User: What surface does this minibinder cover on its target, a GH18 domain-containing protein from Oppiidae?

Target: MGVPFYGHTFKLQDKNKHGIGAPIAGEGKTPHGEGDNAWYSEMCDLVKNKGWAKEDPDQGHDPISYHDLTWVGYDDPYAAFDKSTWVKQNGYGGIIVWEITQDDFQPKCCSKSYPMLRAINHGLYGTGSGPETYGCEHK

Starting binder: GRYEPFLAQNDRGIYLLRLDENEYAYLIRPPDSPYSTPSPIITRDEAIAHVKRLRMRVNPAGKDLGLQ

Computed backbone of the complex, before any changes:
């Protein structure tokens, strides 16, 4: 099972139409440059500190964030935990990540470093604590 | 650019991370792959034992491990 530590960015046609299936005008922008990939460490900072909205229509399975015309679909620690729990329960051969430096390792927005890796560890092995304790996007 | 925060590594593609004072993990990344498989979180003493057993080279970031 793969867990990417990045999300795909899109430019909305209308900043007020940001639900599933909203019209898309092209690639979005990321804080580290142009392109379609935003790092998890960037997304948690944007949500926590820069006023970006966050929605999770599948309750931790497919989080999205948006601001103005930029829309991003990505995994957060809750999604990583859910994927890792599913791998454990179904007897798969483990989790493959890419790319570790895209985690909030400094950290910039979380109270605990490496929240994505911690969530994977908790789901696979039951060790540590769950994503609600990492202090990433609020509290 | 990206910075890779590895404390130690070896020629077999094993890389050591520090999450917190007594929380470490290693990644297994084959030399021709951008993909990694994470270990369980281990203690500092376990991390030091792995550095020795796996003959890992200590990077500047890992000098606080006290290994030469």
């Amino acid at each position: 099972m793969g867990v990417p530590f990045y999300g795909h960015t899109f430019k909305l046609q209308d900043k007020n139409k940001h639900g599933i299936g909203a019209p898309i005008a092209g690639e979005g922008k990321t804080p580290h440059g142009e392109g379609d990939n935003a790092w998890y460490s960037e997304m948690c900072d944007l949500v926590k500190n820069k006023g970006w909205a966050k929605e999770d229509p599948d309750q931790g399975h497919d989080p999205i964030s948006y601001h103005d015309l930029t829309w991003v679909g990505y995994d957060d620690p809750y999604a990583a935990f859910d994927k890792s729990t599913w791998v454990k329960q179904n007897g798969y051969g483990g989790i493959i990540v890419w790319e570790i430096t895209q985690d909030d390792f400094q950290p910039k927005c979380c109270s605990k470093s490496y929240p994505m890796l911690r969530a994977i560890n908790h789901g696979l092995y039951g060790t540590g604590s769950g994503p609600e304790t990492y202090g990433c996007e609020h509290k | 650019g990206r910075y890779e925060p590895f404390l130690a590594q070896n020629d077999r593609g094993i890389y050591l991370l520090r999450l917190d004072e007594n929380e470490y993990a290693y990644l297994i990344r084959p030399p021709d792959s951008p993909y990694s498989t994470p270990s369980p979180i281990i203690t500092r003493d376990e991390a030091i034992a792995h550095v020795k057993r796996l003959r890992m080279r200590v990077n500047p970031a890992g000098k606080d491990l006290g290994l030469q």

Reply: It covers a largely hydrophobic strand and the neighbouring helices and loops. The 68-residue binder pairs backbones with target V97, sets nonpolar side chains against I100, Y114 and L117, and makes polar contacts with E99, S113, R118 and N121. All structures and binding effects here are computed, not measured.

User: Binder R29 forms a salt bridge with target E99. Does R29T improve, impair or maintain binding?

Reply: It likely maintains predicted binding, and is not kept. Threonine has no lasting target contact, suggesting the bridge is dispensable.

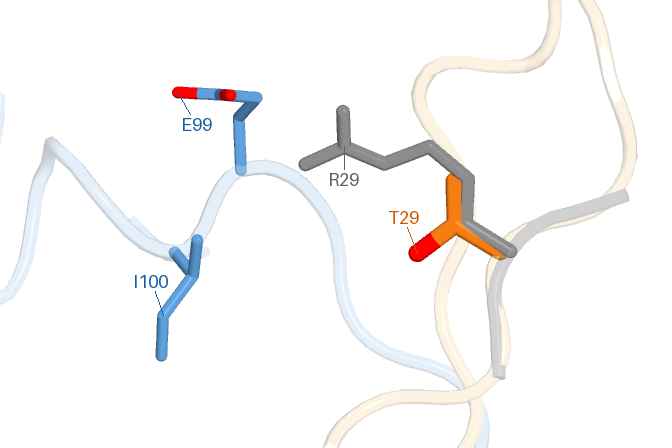
R29T near target E99 and I100, with the old side chain gray, the new orange and target residues blue. These views use one predicted model apiece and draw its polar contacts as dashes; the discussion ignores those that don't recur across predictions.

User: Binder L19 contacts target S113, Y114 and R118, while L27, P40 and I41 meet target I100, Y125 and N121, respectively. Is a design with L19I, L27Y, P40T and I41W worse at binding?

Reply: Yes, it is predicted to be far worse and is dropped. No reliable pose emerges. The added aromatic bulk may crowd the interface, but no single mutation can be blamed.

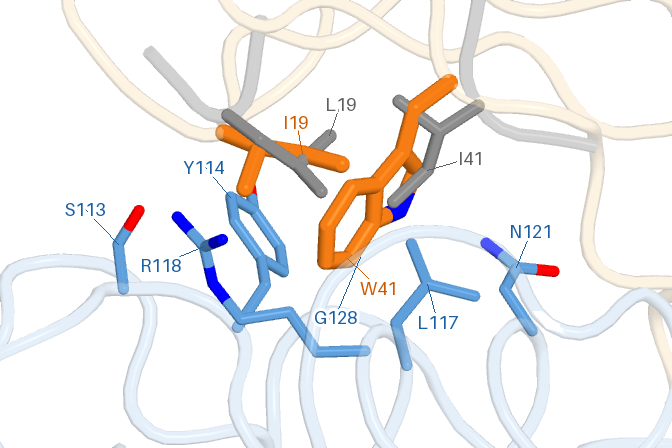
L19I and I41W with target S113, Y114, R118 and N121.

User: Binder Y35 rests against target I96 and W98. Does Y35I hurt or help?

Reply: Neither, by prediction, so tyrosine stays. Isoleucine touches the same pair, and binder P38 gains contact with target V97. An aromatic ring seems unnecessary here.

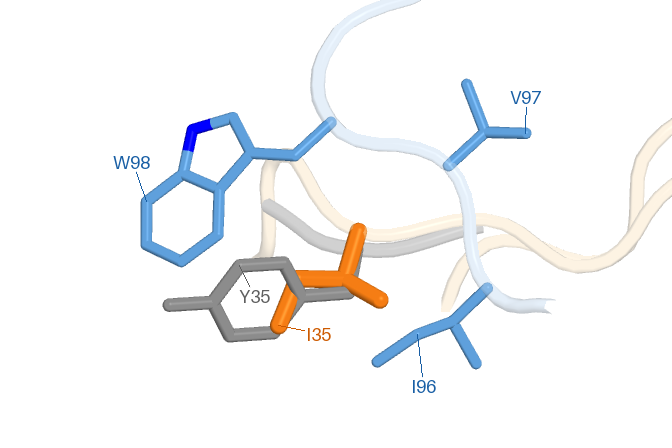
Y35I beside target I96, V97 and W98.

User: L17, on the binder's second strand, touches target I100 and Y114. Should I prioritize L17I?

Reply: Yes, predicted binding rises, and this becomes the working design. Isoleucine keeps both partners, while binder P38 adds target V97. Side chains that branch next to the backbone favor strands, which may explain the gain.

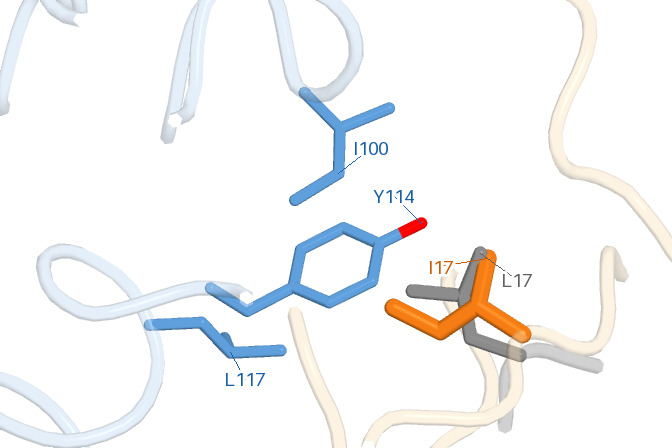
L17I among target I100, Y114 and L117.

User: Binder P38 lies against target V97 and L117, and binder I41 touches target N121, also making a backbone hydrogen bond. Do P38T and I41L make the association less stable?

Reply: Yes, the modelled association is far less stable, so neither is kept. The binder has no dependable placement. Polar threonine may suit that hydrophobic patch poorly, though leucine could also be responsible.

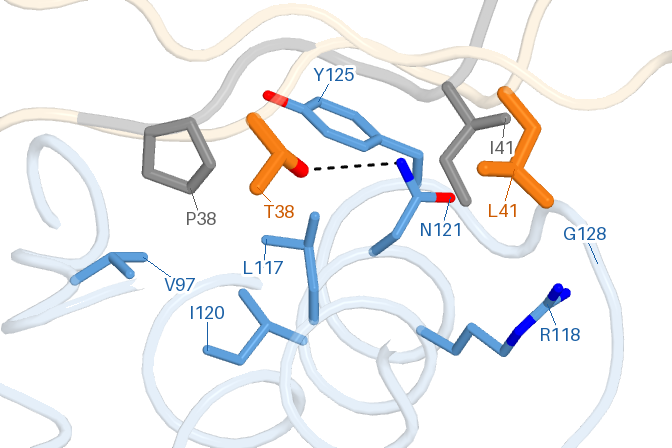
P38T and I41L with target V97, L117 and N121.

User: Binder L19 makes a backbone hydrogen bond to target S113 and nestles among Y114, L117 and R118. Binder T37 grazes target I95 and I96. Do L19S and T37W leave affinity intact?

Reply: No, predicted affinity drops sharply, and both are discarded. The pose is uncertain. Serine plausibly gives up hydrophobic packing, while tryptophan may crowd the paired strands.

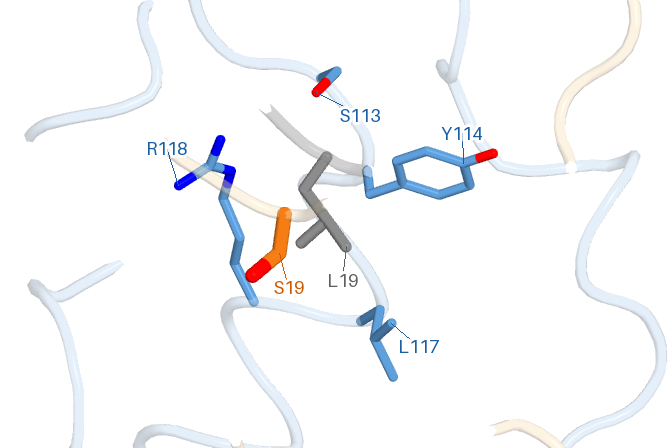
L19S beside target S113, Y114, L117 and R118.

User: Binder A25 skims target L117, and R29 now lacks a steady partner. Binder S36 and S39 make backbone hydrogen bonds to target V97 and N121, respectively. Estimate the effect of A25L, R29M, S36Q and S39E.

Reply: Predicted binding is about the same, so the working design stands. L25 leans on target L117, M29 stays free, and E39 keeps its bond. Q36 trades backbone pairing for packing against target V97 and I100. Binder Y3 and P38 gain target T101 and Y125, while binder P5 and L19 lose target F105 and L117. Gains and losses may cancel.

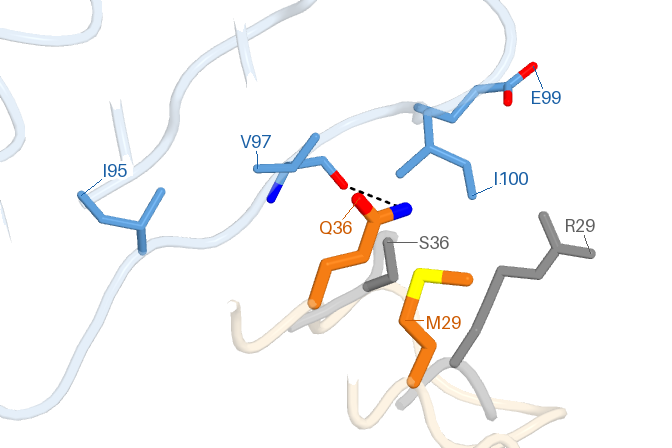
S36Q and R29M with target I95, V97, E99 and I100.

User: Binder Y3 touches target F105 and Q106, E23 forms a salt bridge with target R118, L27 meets target I100, and T37 grazes the target strand. Is a design with Y3L, E23Y, L27A and T37W worse than the working design?

Reply: Yes, it is predicted to bind worse and is set aside. Its placement is unresolved. Losing the charge pair or shrinking L27 could matter, but neither is isolated.

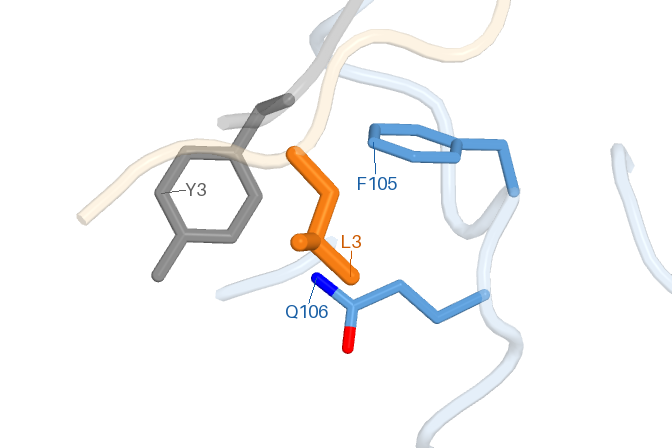
Y3L near target F105 and Q106.

User: Binder loop residue Y3 contacts target F105 and Q106, and Y35 covers target I96 and W98. Do Y3D and Y35L hurt or help?

Reply: They help predicted binding, and both join the working design. D3 only brushes its former partners, while L35 retains both of its own. Leucine may fit the hydrophobic strand better, but the contacts don't reveal which mutation helps.

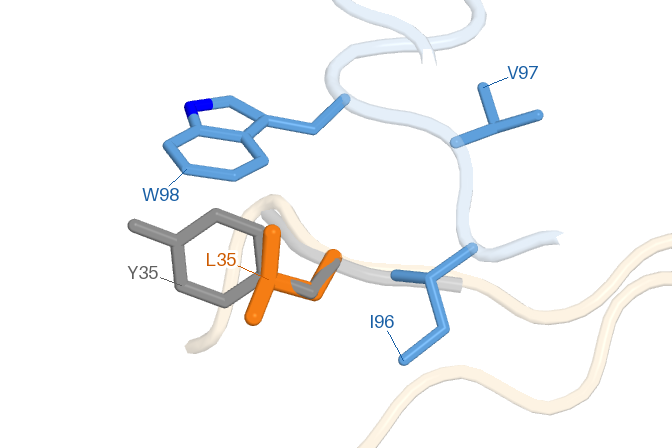
Y35L beside target I96, V97 and W98.

User: Binder R29 again pairs with target E99, while binder H50, in the helix, and G62 and D64, in a loop, have no steady target contacts. Should I prioritize R29K, H50T, G62F and D64H?

Reply: Yes, computed binding rises, and all four carry forward. None of the new residues consistently touches the target, so contacts don't explain the gain.

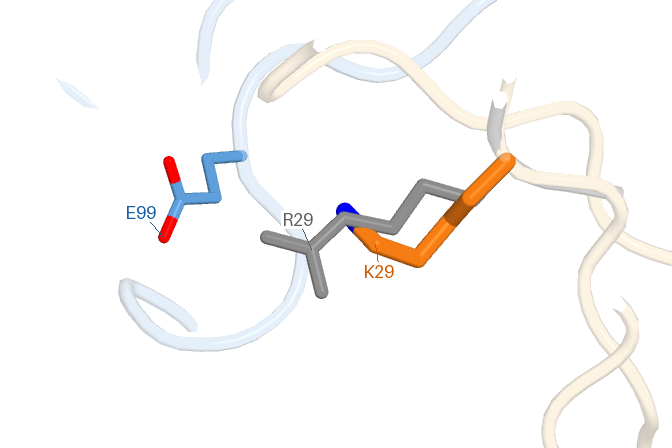
R29K near target E99.

User: Binder R18 lightly touches target S113 and Y114, and binder P34 sits against target W98 and E99. Do R18W and P34R destabilize the association?

Reply: Yes, it is predicted to be far less stable, and both are rejected. There is no trustworthy pose. Removing proline may loosen the loop, or tryptophan may be too bulky.

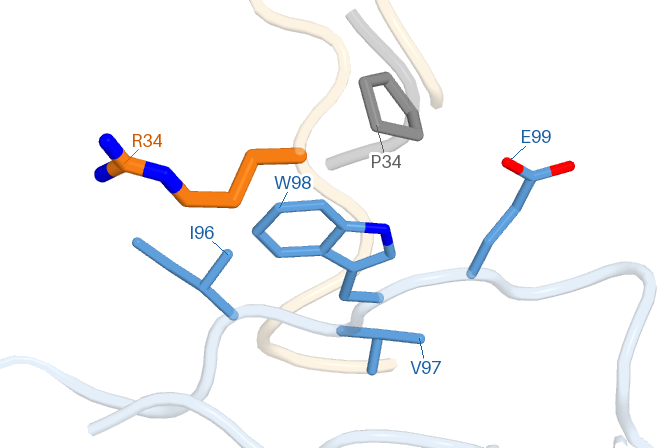
P34R, with the variant laid onto the earlier design's pose, near target I96, V97, W98 and E99.

User: I28, on the binder's third strand, has no regular target partner. Does I28T leave affinity intact?

Reply: Yes, expected affinity is intact, though the mutation is not adopted. Threonine has no partner either, so this side chain probably lies outside the interface.

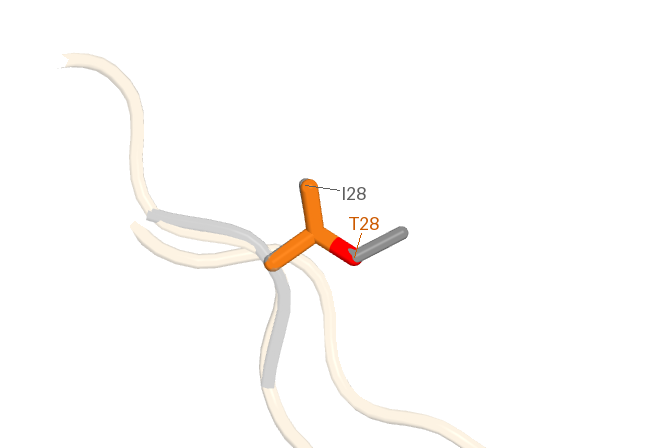
I28T, with no target residue close enough to draw.

User: Binder P5 rests on target T101 and F105, and binder I41 on target N121. Would P5S with I41L improve, impair or maintain binding?

Reply: They are predicted to impair it greatly, and neither is kept. S5 only grazes target T101, F105 and Y114, while L41 preserves the packing and backbone bond to N121. Lost proline packing is a plausible cause, but I41L now appears in two much poorer designs and may contribute.

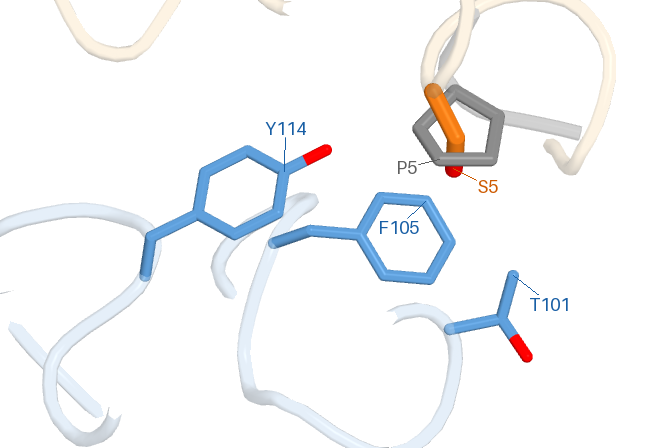
P5S near target T101, F105 and Y114.

User: Binder loop residue M56 makes no persistent target contact. Is the M56L design worse at binding?

Reply: No, it is predicted to be equivalent, and methionine stays. Leucine likewise finds no partner, consistent with a mild swap away from the interface.

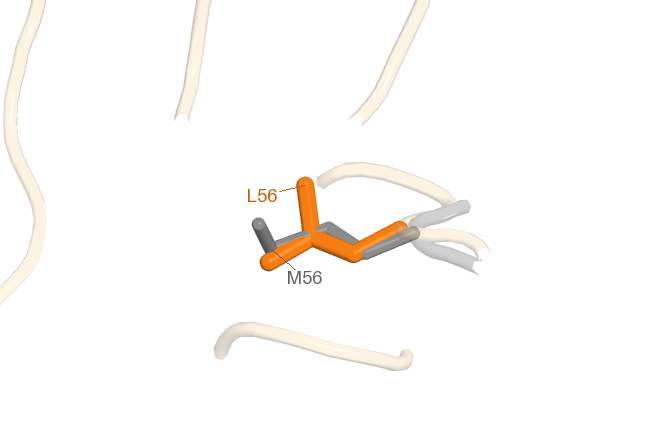
M56L, with no target residue near enough to show.

User: Binder S36 pairs backbones with target V97, and binder P40 touches target Y125. Do S36F and P40M hurt or help?

Reply: They hurt predicted binding and are dropped. F36 keeps the bond and reaches target I100, and M40 still meets Y125, but binder P34 loses target E99. The ring may displace the neighbouring loop, or replacing proline may cost rigidity.

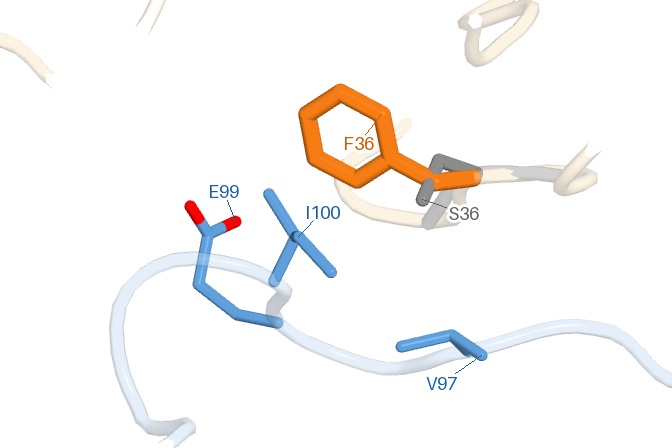
S36F beside target V97, E99 and I100.

User: Binder loop residues R2 and P30 have no stable target contacts. Should I prioritize R2P with P30D?

Reply: Yes, predicted binding rises, and both are kept. Neither new residue engages the target, but binder I17 regains contact with target I100, which has lapsed in the preceding working design. An indirect effect through loop shape is possible.

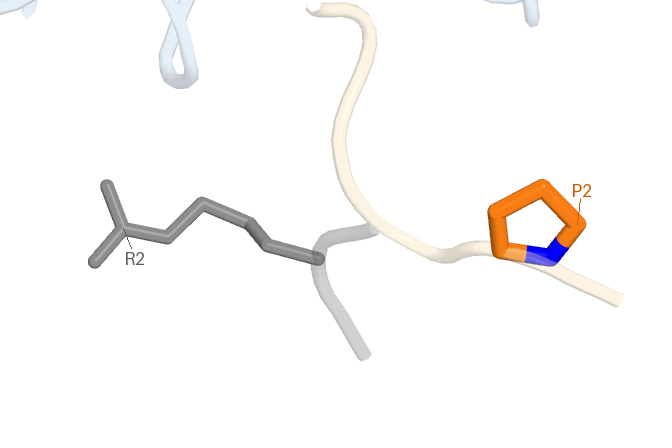
R2P, with the old binder laid onto the new pose and no target residue close enough to draw.

User: Which design is best overall?

Reply: That last one, which is predicted to bind far better than the start. It carries R2P, Y3D, L17I, R29K, P30D, Y35L, H50T, G62F and D64H.

Final binder: GPDEPFLAQNDRGIYLIRLDENEYAYLIKDPDSPLSTPSPIITRDEAIATVKRLRMRVNPAFKHLGLQ

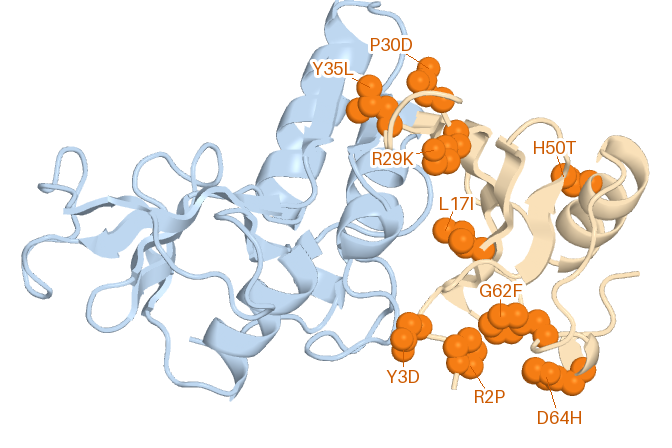
The final complex, with the target pale blue, the binder pale orange and side chains that differ from the start as orange spheres.

User: What does this target want from a binder?

Reply: The predictions favor hydrophobic coverage anchored by backbone hydrogen bonds. Binder F6, I17 and L27 surround target I100, with isoleucine preferred over leucine at 17. Binder L19 covers target Y114, L117 and R118, and an aliphatic side chain at 35 suffices for target I96 and W98. Binder positions 19 and 36 bond to target S113 and V97, and 39 and 41 to target N121. Acidic binder E23 pairs with target R118, whereas the bridge to target E99 appears optional.

They also favor keeping binder prolines 5, 34, 38 and 40, along with L19, L27 and I41, and avoiding tryptophan at 37. Every design departing from those choices has weaker predicted binding, although each carries several mutations, leaving individual blame uncertain.